# Mutating a helical minibinder against a Pseudomonadota nuclease

The starting design was a 77-residue minibinder with three helices, set against a nuclease from Pseudomonadota, possibly a single domain of it. All structures and effects on binding described here came from computation, not experiment.

Target sequence: MIATIFLLAAAAPMPGADALDPARAGKIRCIGPDTRARTCATMVRYTVHEDDRFEAVVTGVVSTEPMILIEYQTSGRIEDGAVCSTVRPVDFKSGKLSKDGAPLAPAVETSIRERLMLALQPLAGRKRCYRDKVDGDGIVSDIVIDGLVRADMNQRVLWVSPEDGWAPGM

Starting design: QKKKKKLKRMEKLFKLFKKRFKKFKKNNKGSDSELEKFYDEELEYLKMLYESYEKSGSSESIPDFFAIFYFAYFNLP

Folding the sequences together gives this model.
Amino acid sequence: MIATIFLLAAAAPMPGADALDPARAGKIRCIGPDTRARTCATMVRYTVHEDDRFEAVVTGVVSTEPMILIEYQTSGRIEDGAVCSTVRPVDFKSGKLSKDGAPLAPAVETSIRERLMLALQPLAGRKRCYRDKVDGDGIVSDIVIDGLVRADMNQRVLWVSPEDGWAPGM
Amino acid sequence: QKKKKKLKRMEKLFKLFKKRFKKFKKNNKGSDSELEKFYDEELEYLKMLYESYEKSGSSESIPDFFAIFYFAYFNLP
Repeated sequence: MIATIFLLAAAAPMPGADALDPARAGKIRCIGPDTRARTCATMVRYTVHEDDRFEAVVTGVVSTEPMILIEYQTSGRIEDGAVCSTVRPVDFKSGKLSKDGAPLAPAVETSIRERLMLALQPLAGRKRCYRDKVDGDGIVSDIVIDGLVRADMNQRVLWVSPEDGWAPGM
Repeated sequence: QKKKKKLKRMEKLFKLFKKRFKKFKKNNKGSDSELEKFYDEELEYLKMLYESYEKSGSSESIPDFFAIFYFAYFNLP
């Protein structure tokens, strides 16, 4: 008789699973989805290593009219089931800004990058982690920054297939 | 008019950020006063930007600085 197994099966965490399992299967993380338009406010392509490190290519909307995107790279680790990275200013400074796939006028680029760096200032150097929870057909991602739960920053997320026509947008 | 649409979008984002910031203040309980000050100043800046744009003639090429702050607050990976 194994009553302990029955109780663990009802509440047991998924063995070997973590929040980036869909990324290992080739899915793209879609933050702030609009399912009607098939747009993501941010799209993240992860490369996950066997030692729980990852790299990410991030494409985010930083202006809606005109639509301007930033593409940058970052990295981090999976820690106790949470996906964690340090917010590094250099990643955004070296990020590529574009409008309709083309470079920006220098004055516009400078203005956007300056404002972005100011907006990121309070997070610079801090460790940001997320944990996913299923919520209906999607995911709610809970955010922790330097150990402080930031419920005000909770995100709605989908994992999408690269061939399904999703694009950056808001 | 394109300007009216942009003003409506700016107002929507401003209201959303104010709502989330009130939640932050409630939960933070003054534990990070410099961060609270930063967000208070950012709200004031965004308000001034909105009012300036509303009064301007035809500055249709000004980037949407509300979306930049929204990205940094809501849409980081």

Binder helix 3 laid Ile68, Phe71 and Ala72 on a hydrophobic surface that included target Val62, Phe92, Leu116 and Leu120. The tail after it made backbone hydrogen bonds to the target's strands. Helix 2 lay along target Arg115 and Pro122, while helix 1 reached the target loops around Thr64 and Asp152.

## The hydrophobic surface and the target's Asp152 loop

F71N, in helix 3, gave a large predicted loss against the starting design, the initial reference. The ring had packed against target Gly60, Val62, Ile70, Tyr72, Phe92 and Leu116. Asparagine offered only a hydrogen bond to the Val62 backbone, probably a poor exchange for so much buried nonpolar surface.

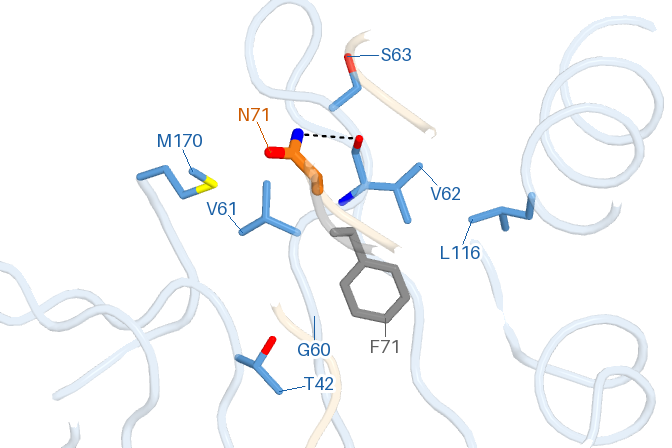
F71N near target Val62, Leu116 and Met170, with the old side chain gray, the new one orange and target residues blue. Throughout, dashed lines are the polar contacts of just the one model drawn; the text goes by what most predictions agree on, which may be fewer bonds.

In helix 1, R20Y also produced a large predicted loss. Arginine had both rested against target Asp152 and hydrogen-bonded to its backbone. Tyrosine kept only the packing, suggesting that a rigid ring could not place a donor where arginine did.

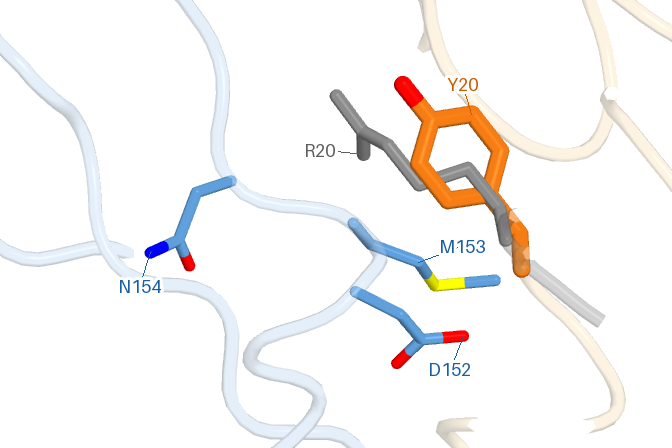
R20Y beside target Asp152, Met153 and Asn154.

R20K brought a predicted loss. Lysine kept the positive charge but left target Asp152 and bonded to the backbone of target Asn154. Charge alone therefore seemed insufficient, and arginine's longer reach and flat guanidinium group may have mattered.

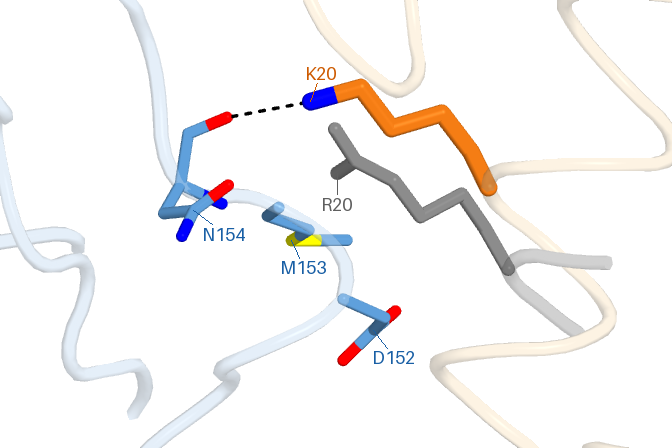
R20K beside target Asp152, Met153 and Asn154.

## Helix 2 and the edges of the interface

L35M+F38H+E42R, all in helix 2, yielded a predicted gain and became the reference. Binder Met35 and His38 lay against target Pro122, as their predecessors had. Position 42 traded a salt bridge with target Arg115 for packing on target Leu118, which binder Phe69 now touched too. Better coverage of this helical stretch may have helped, but no mutation was tested alone.

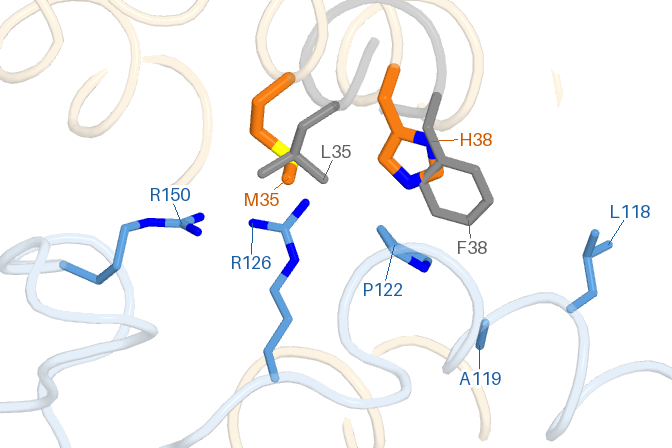
L35M+F38H with target Leu118, Pro122 and Arg126.

A large predicted loss followed N28Y in helix 1. Asparagine had made no lasting contact, whereas tyrosine reached target Leu148. However, binder Lys23 came away from target Ala151 and Asp152, and binder His38 from target Pro122, so accommodating the ring may have disturbed other packing.

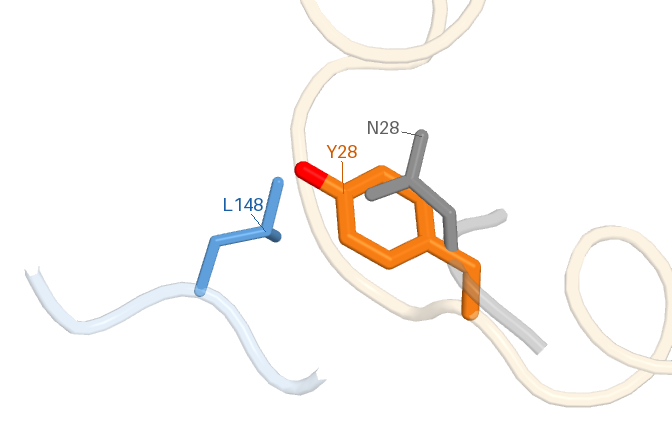
N28Y near target Leu148, with the old binder laid onto the new pose.

H38F+A72I+N75I came out as a predicted loss. Binder Phe38 stayed on target Pro122. In helix 3, Ile72 added target Phe92 and Leu116 to alanine's contacts, and in the tail Ile75 reached target Ile31 and Ala41. Binder Tyr45 left target Leu118. The added hydrophobic contacts did not explain the result, and the responsible mutation remained unknown.

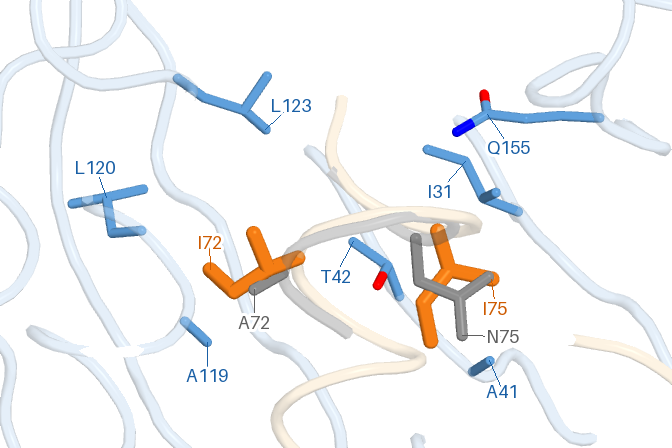
A72I+N75I among target Ile31, Ala41, Ala119 and Leu120.

With K2I+F24H+F74Y, the predicted loss was large. Binder Phe24 had lain against target Arg150 and Asp152, but histidine found no steady partner. Ile2 gave up a glancing contact with target Glu65, while Tyr74 preserved the contacts with target Met153 and Gln155. The binder shifted and helix 1 lost hydrogen bonds, possibly because the Phe24 ring had helped seat it.

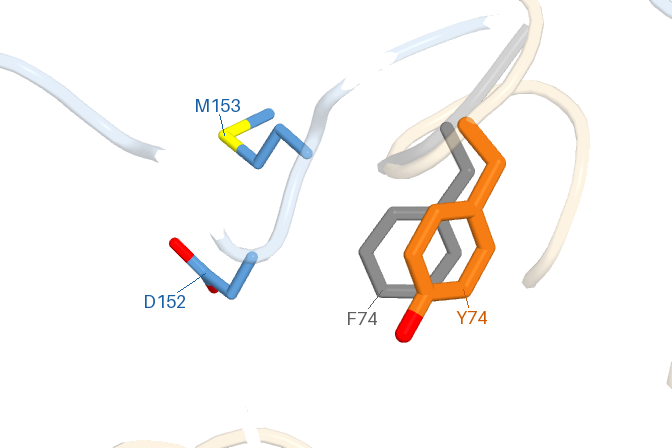
F74Y next to target Asp152 and Met153.

## Helix 3 and the binder's loops

A67V, in helix 3, delivered a predicted gain and was carried forward into the reference. Valine touched the same target residues as alanine, Val62 and Ser63. Its two extra carbons plausibly filled the space against that strand more snugly.

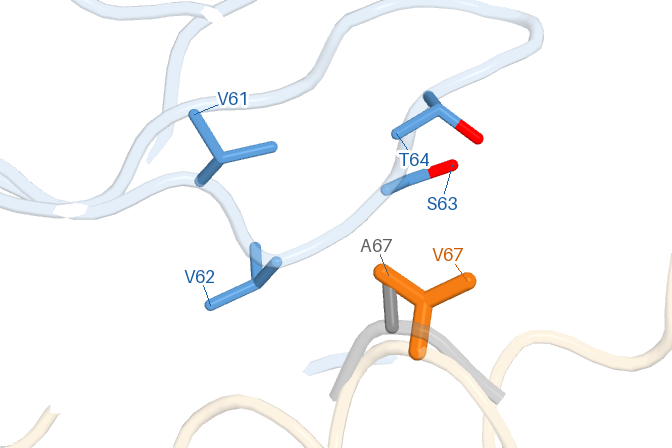
A67V against target Val61, Val62, Ser63 and Thr64.

D32E+F65L+F69M led to a large predicted loss. Binder Glu32, in a loop, did not retain aspartate's salt bridge with target Arg126, despite having the same charge. In helix 3, Leu65 kept target Arg115 but lost Leu118 and Ala119, while Met69 stayed on target Ala119. Either the broken ion pair or the reduced aromatic cover could have contributed.

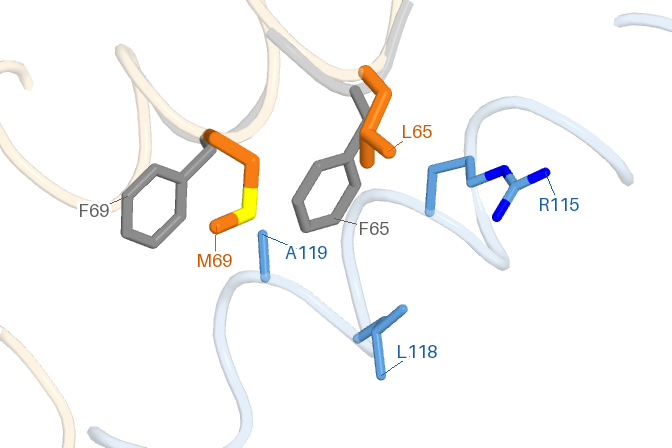
F65L+F69M facing target Arg115, Leu118 and Ala119.

Q1M left predicted binding essentially unchanged, and the reference stood. Neither residue at the binder's N-terminus held on to the target, which fitted the outcome, although some contacts elsewhere rearranged.

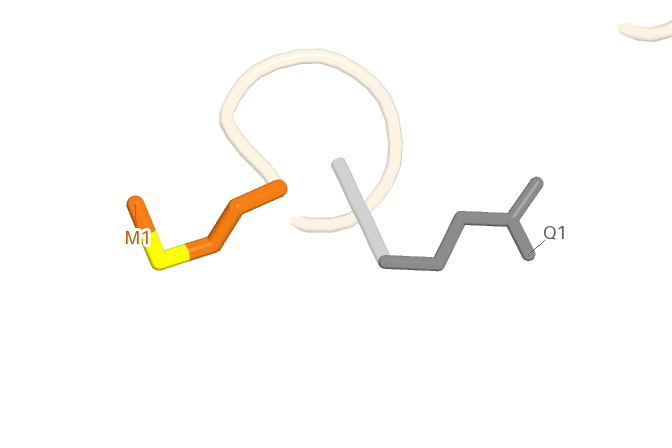
Q1M, with no target residue near enough to draw.

For F24H+F71N+Y73N the result was a large predicted loss. Binder His24 now hydrogen-bonded to target Arg150. Asn71 swapped the ring's broad packing for a bond to the target Val61 backbone and contact with Met170. Binder Asn73 lost tyrosine's hydrogen bond to target Asp152 and only grazed Met153 and Ala119. Given its earlier result alone, F71N was a likely contributor.

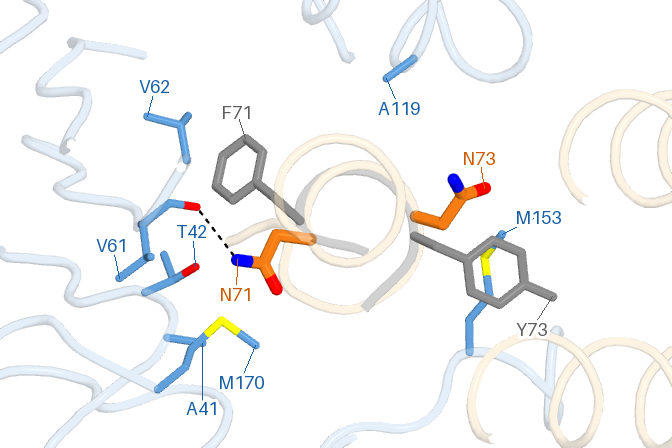
F71N+Y73N near target Val61, Ala119, Met153 and Met170.

The loop mutation S31A was neutral in the prediction and was not kept. Alanine settled against target Leu148, which serine had only brushed, but binder Leu76 lost packing on target Leu120 and Arg128. The small peripheral contact brought no evident net benefit.

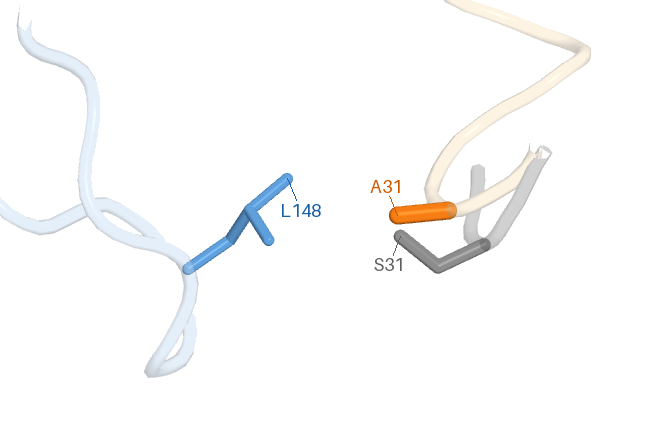
S31A beside target Leu148.

R20Q+Y73I+P77V incurred a large predicted loss. Binder Gln20 kept the hydrogen bond to the target Asp152 backbone but not the packing, and Ile73 had no hydroxyl to bond with that aspartate. At the C-terminus, Val77 retained target Val44 but lost proline's contact with target Val58 and its backbone bond to Arg128. Both regions appeared to loosen, though their shares could not be separated.

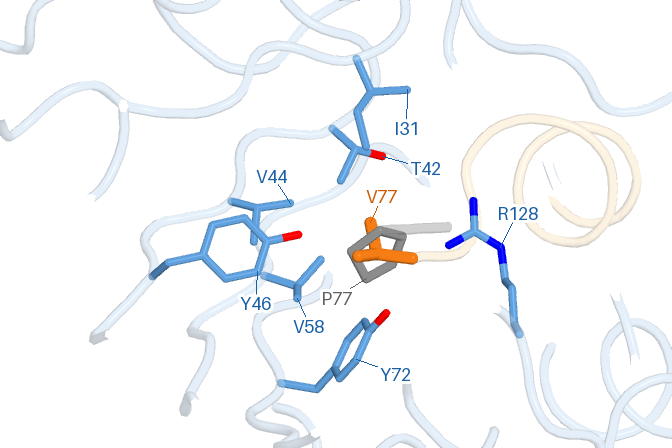
P77V among target Val44, Val58 and Arg128.

## The target's Arg150 and its helical face

Y39E, in helix 2, caused a large predicted loss. Tyrosine had both packed against and hydrogen-bonded to target Arg150. Glutamate formed no stable contact despite its complementary charge, suggesting that the ring's reach and flat surface counted for more. The salt bridge between binder Asp32 and target Arg126 also disappeared.

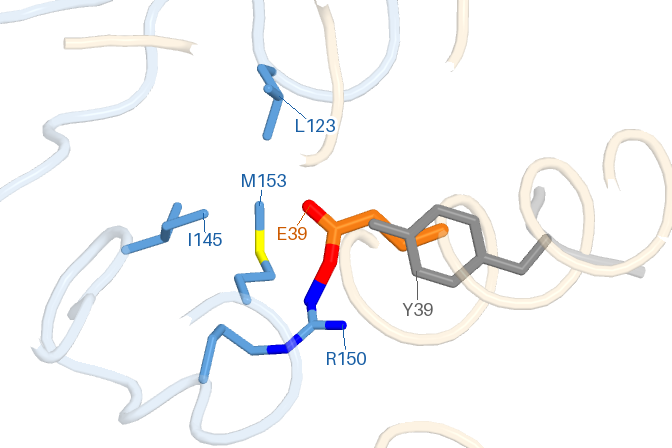
Y39E near target Leu123, Arg150 and Met153.

In helix 3, I68H registered a large predicted loss. Isoleucine had nestled among target Val62, Ile112, Arg115 and Leu116. Histidine hydrogen-bonded to the Val62 backbone but no longer touched Leu116. As at binder position 71, a polar group seemed ill suited to these largely nonpolar surroundings.

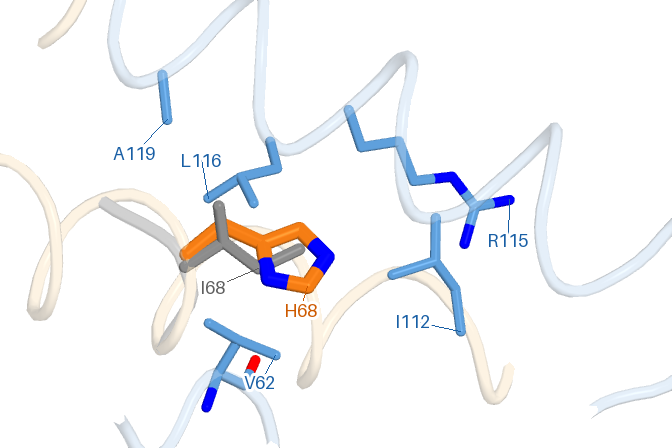
I68H among target Val62, Ile112, Arg115 and Leu116.

## The tail's pocket and the flanking helices

A large predicted loss accompanied V67G+F69I+L76A. Binder Gly67 and Ile69 only skimmed target Val62 and Ala119, respectively. Ala76 kept its backbone bonds to target Arg128 and Gln155 but lost leucine's packing against Phe92, Leu120 and Arg128. Thinner packing was the likely cause, and glycine may also have destabilized helix 3.

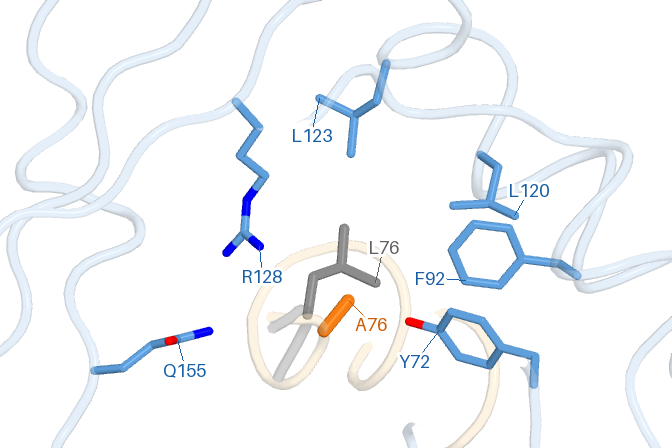
L76A facing target Phe92, Leu120, Arg128 and Gln155.

K23W+D32Y+Y45L resulted in a predicted loss. The binder changed pose, with Trp23 in helix 1 meeting target Gly32, Ala41 and Met170 in place of lysine's partners, Ala151 and Asp152. Binder Tyr32 could not form the salt bridge to target Arg126, and position 45 in helix 2 moved from target Leu118 to Ala119. The new contacts apparently did not repay those lost.

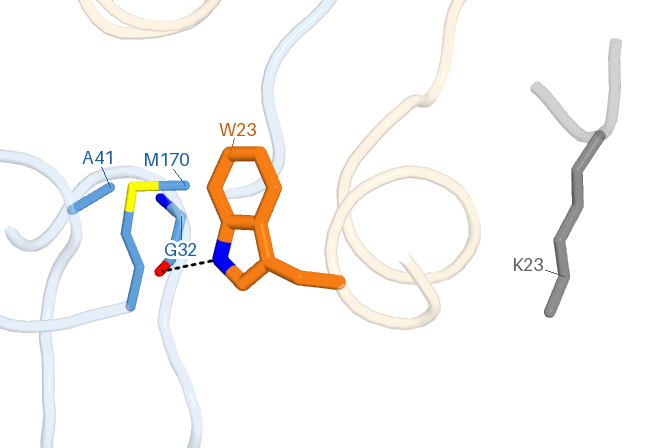
K23W near target Gly32, Ala41 and Met170, with the old binder laid onto the new pose.

L76M made no appreciable difference to predicted binding and was not adopted. Methionine reproduced leucine's packing against target Phe92, Leu120 and Arg128, along with its backbone bonds. The pocket seemed to accept either of these similarly sized hydrophobic side chains.

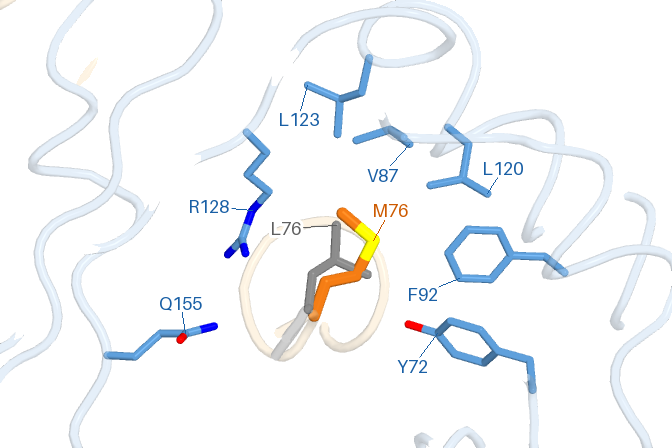
L76M facing target Phe92, Leu120, Arg128 and Gln155.

## The whole interface

The best design carried L35M+F38H+E42R+A67V. It showed a large predicted gain over the start, and its interface was modelled with confidence.

Final design: QKKKKKLKRMEKLFKLFKKRFKKFKKNNKGSDSEMEKHYDERLEYLKMLYESYEKSGSSESIPDFFVIFYFAYFNLP

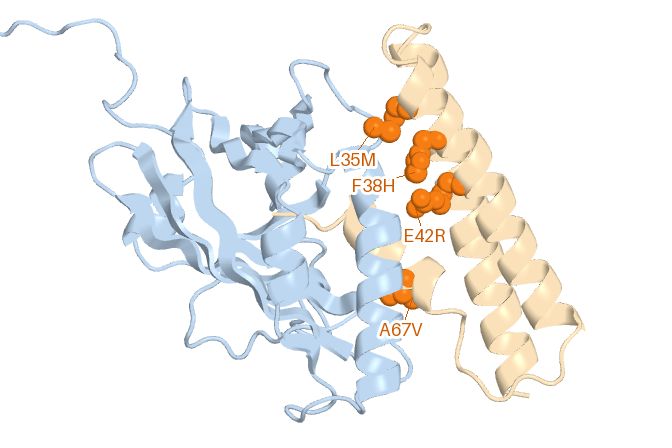
The final complex, with the target pale blue, the binder pale orange and the side chains of L35M+F38H+E42R+A67V as orange spheres.

The predictions favored a hydrophobic center on binder helix 3, with Ile68 and Phe71 against target Val62 and Leu116, and valine rather than alanine at binder position 67. Around it, they favored side chains that both packed and hydrogen-bonded: binder Arg20 on target Asp152, and binder Tyr39 on target Arg150. Leucine or methionine served at position 76 of the tail.

On the less direct evidence of combined mutations, they preferred Met35, His38 and Arg42 together in helix 2, and retention of binder Phe24, Asp32, Phe65, Tyr73 and Pro77. They disfavored polar residues in the hydrophobic center, replacements that offered a suitable charge without the original shape, and bulky additions that won new contacts while displacing existing ones.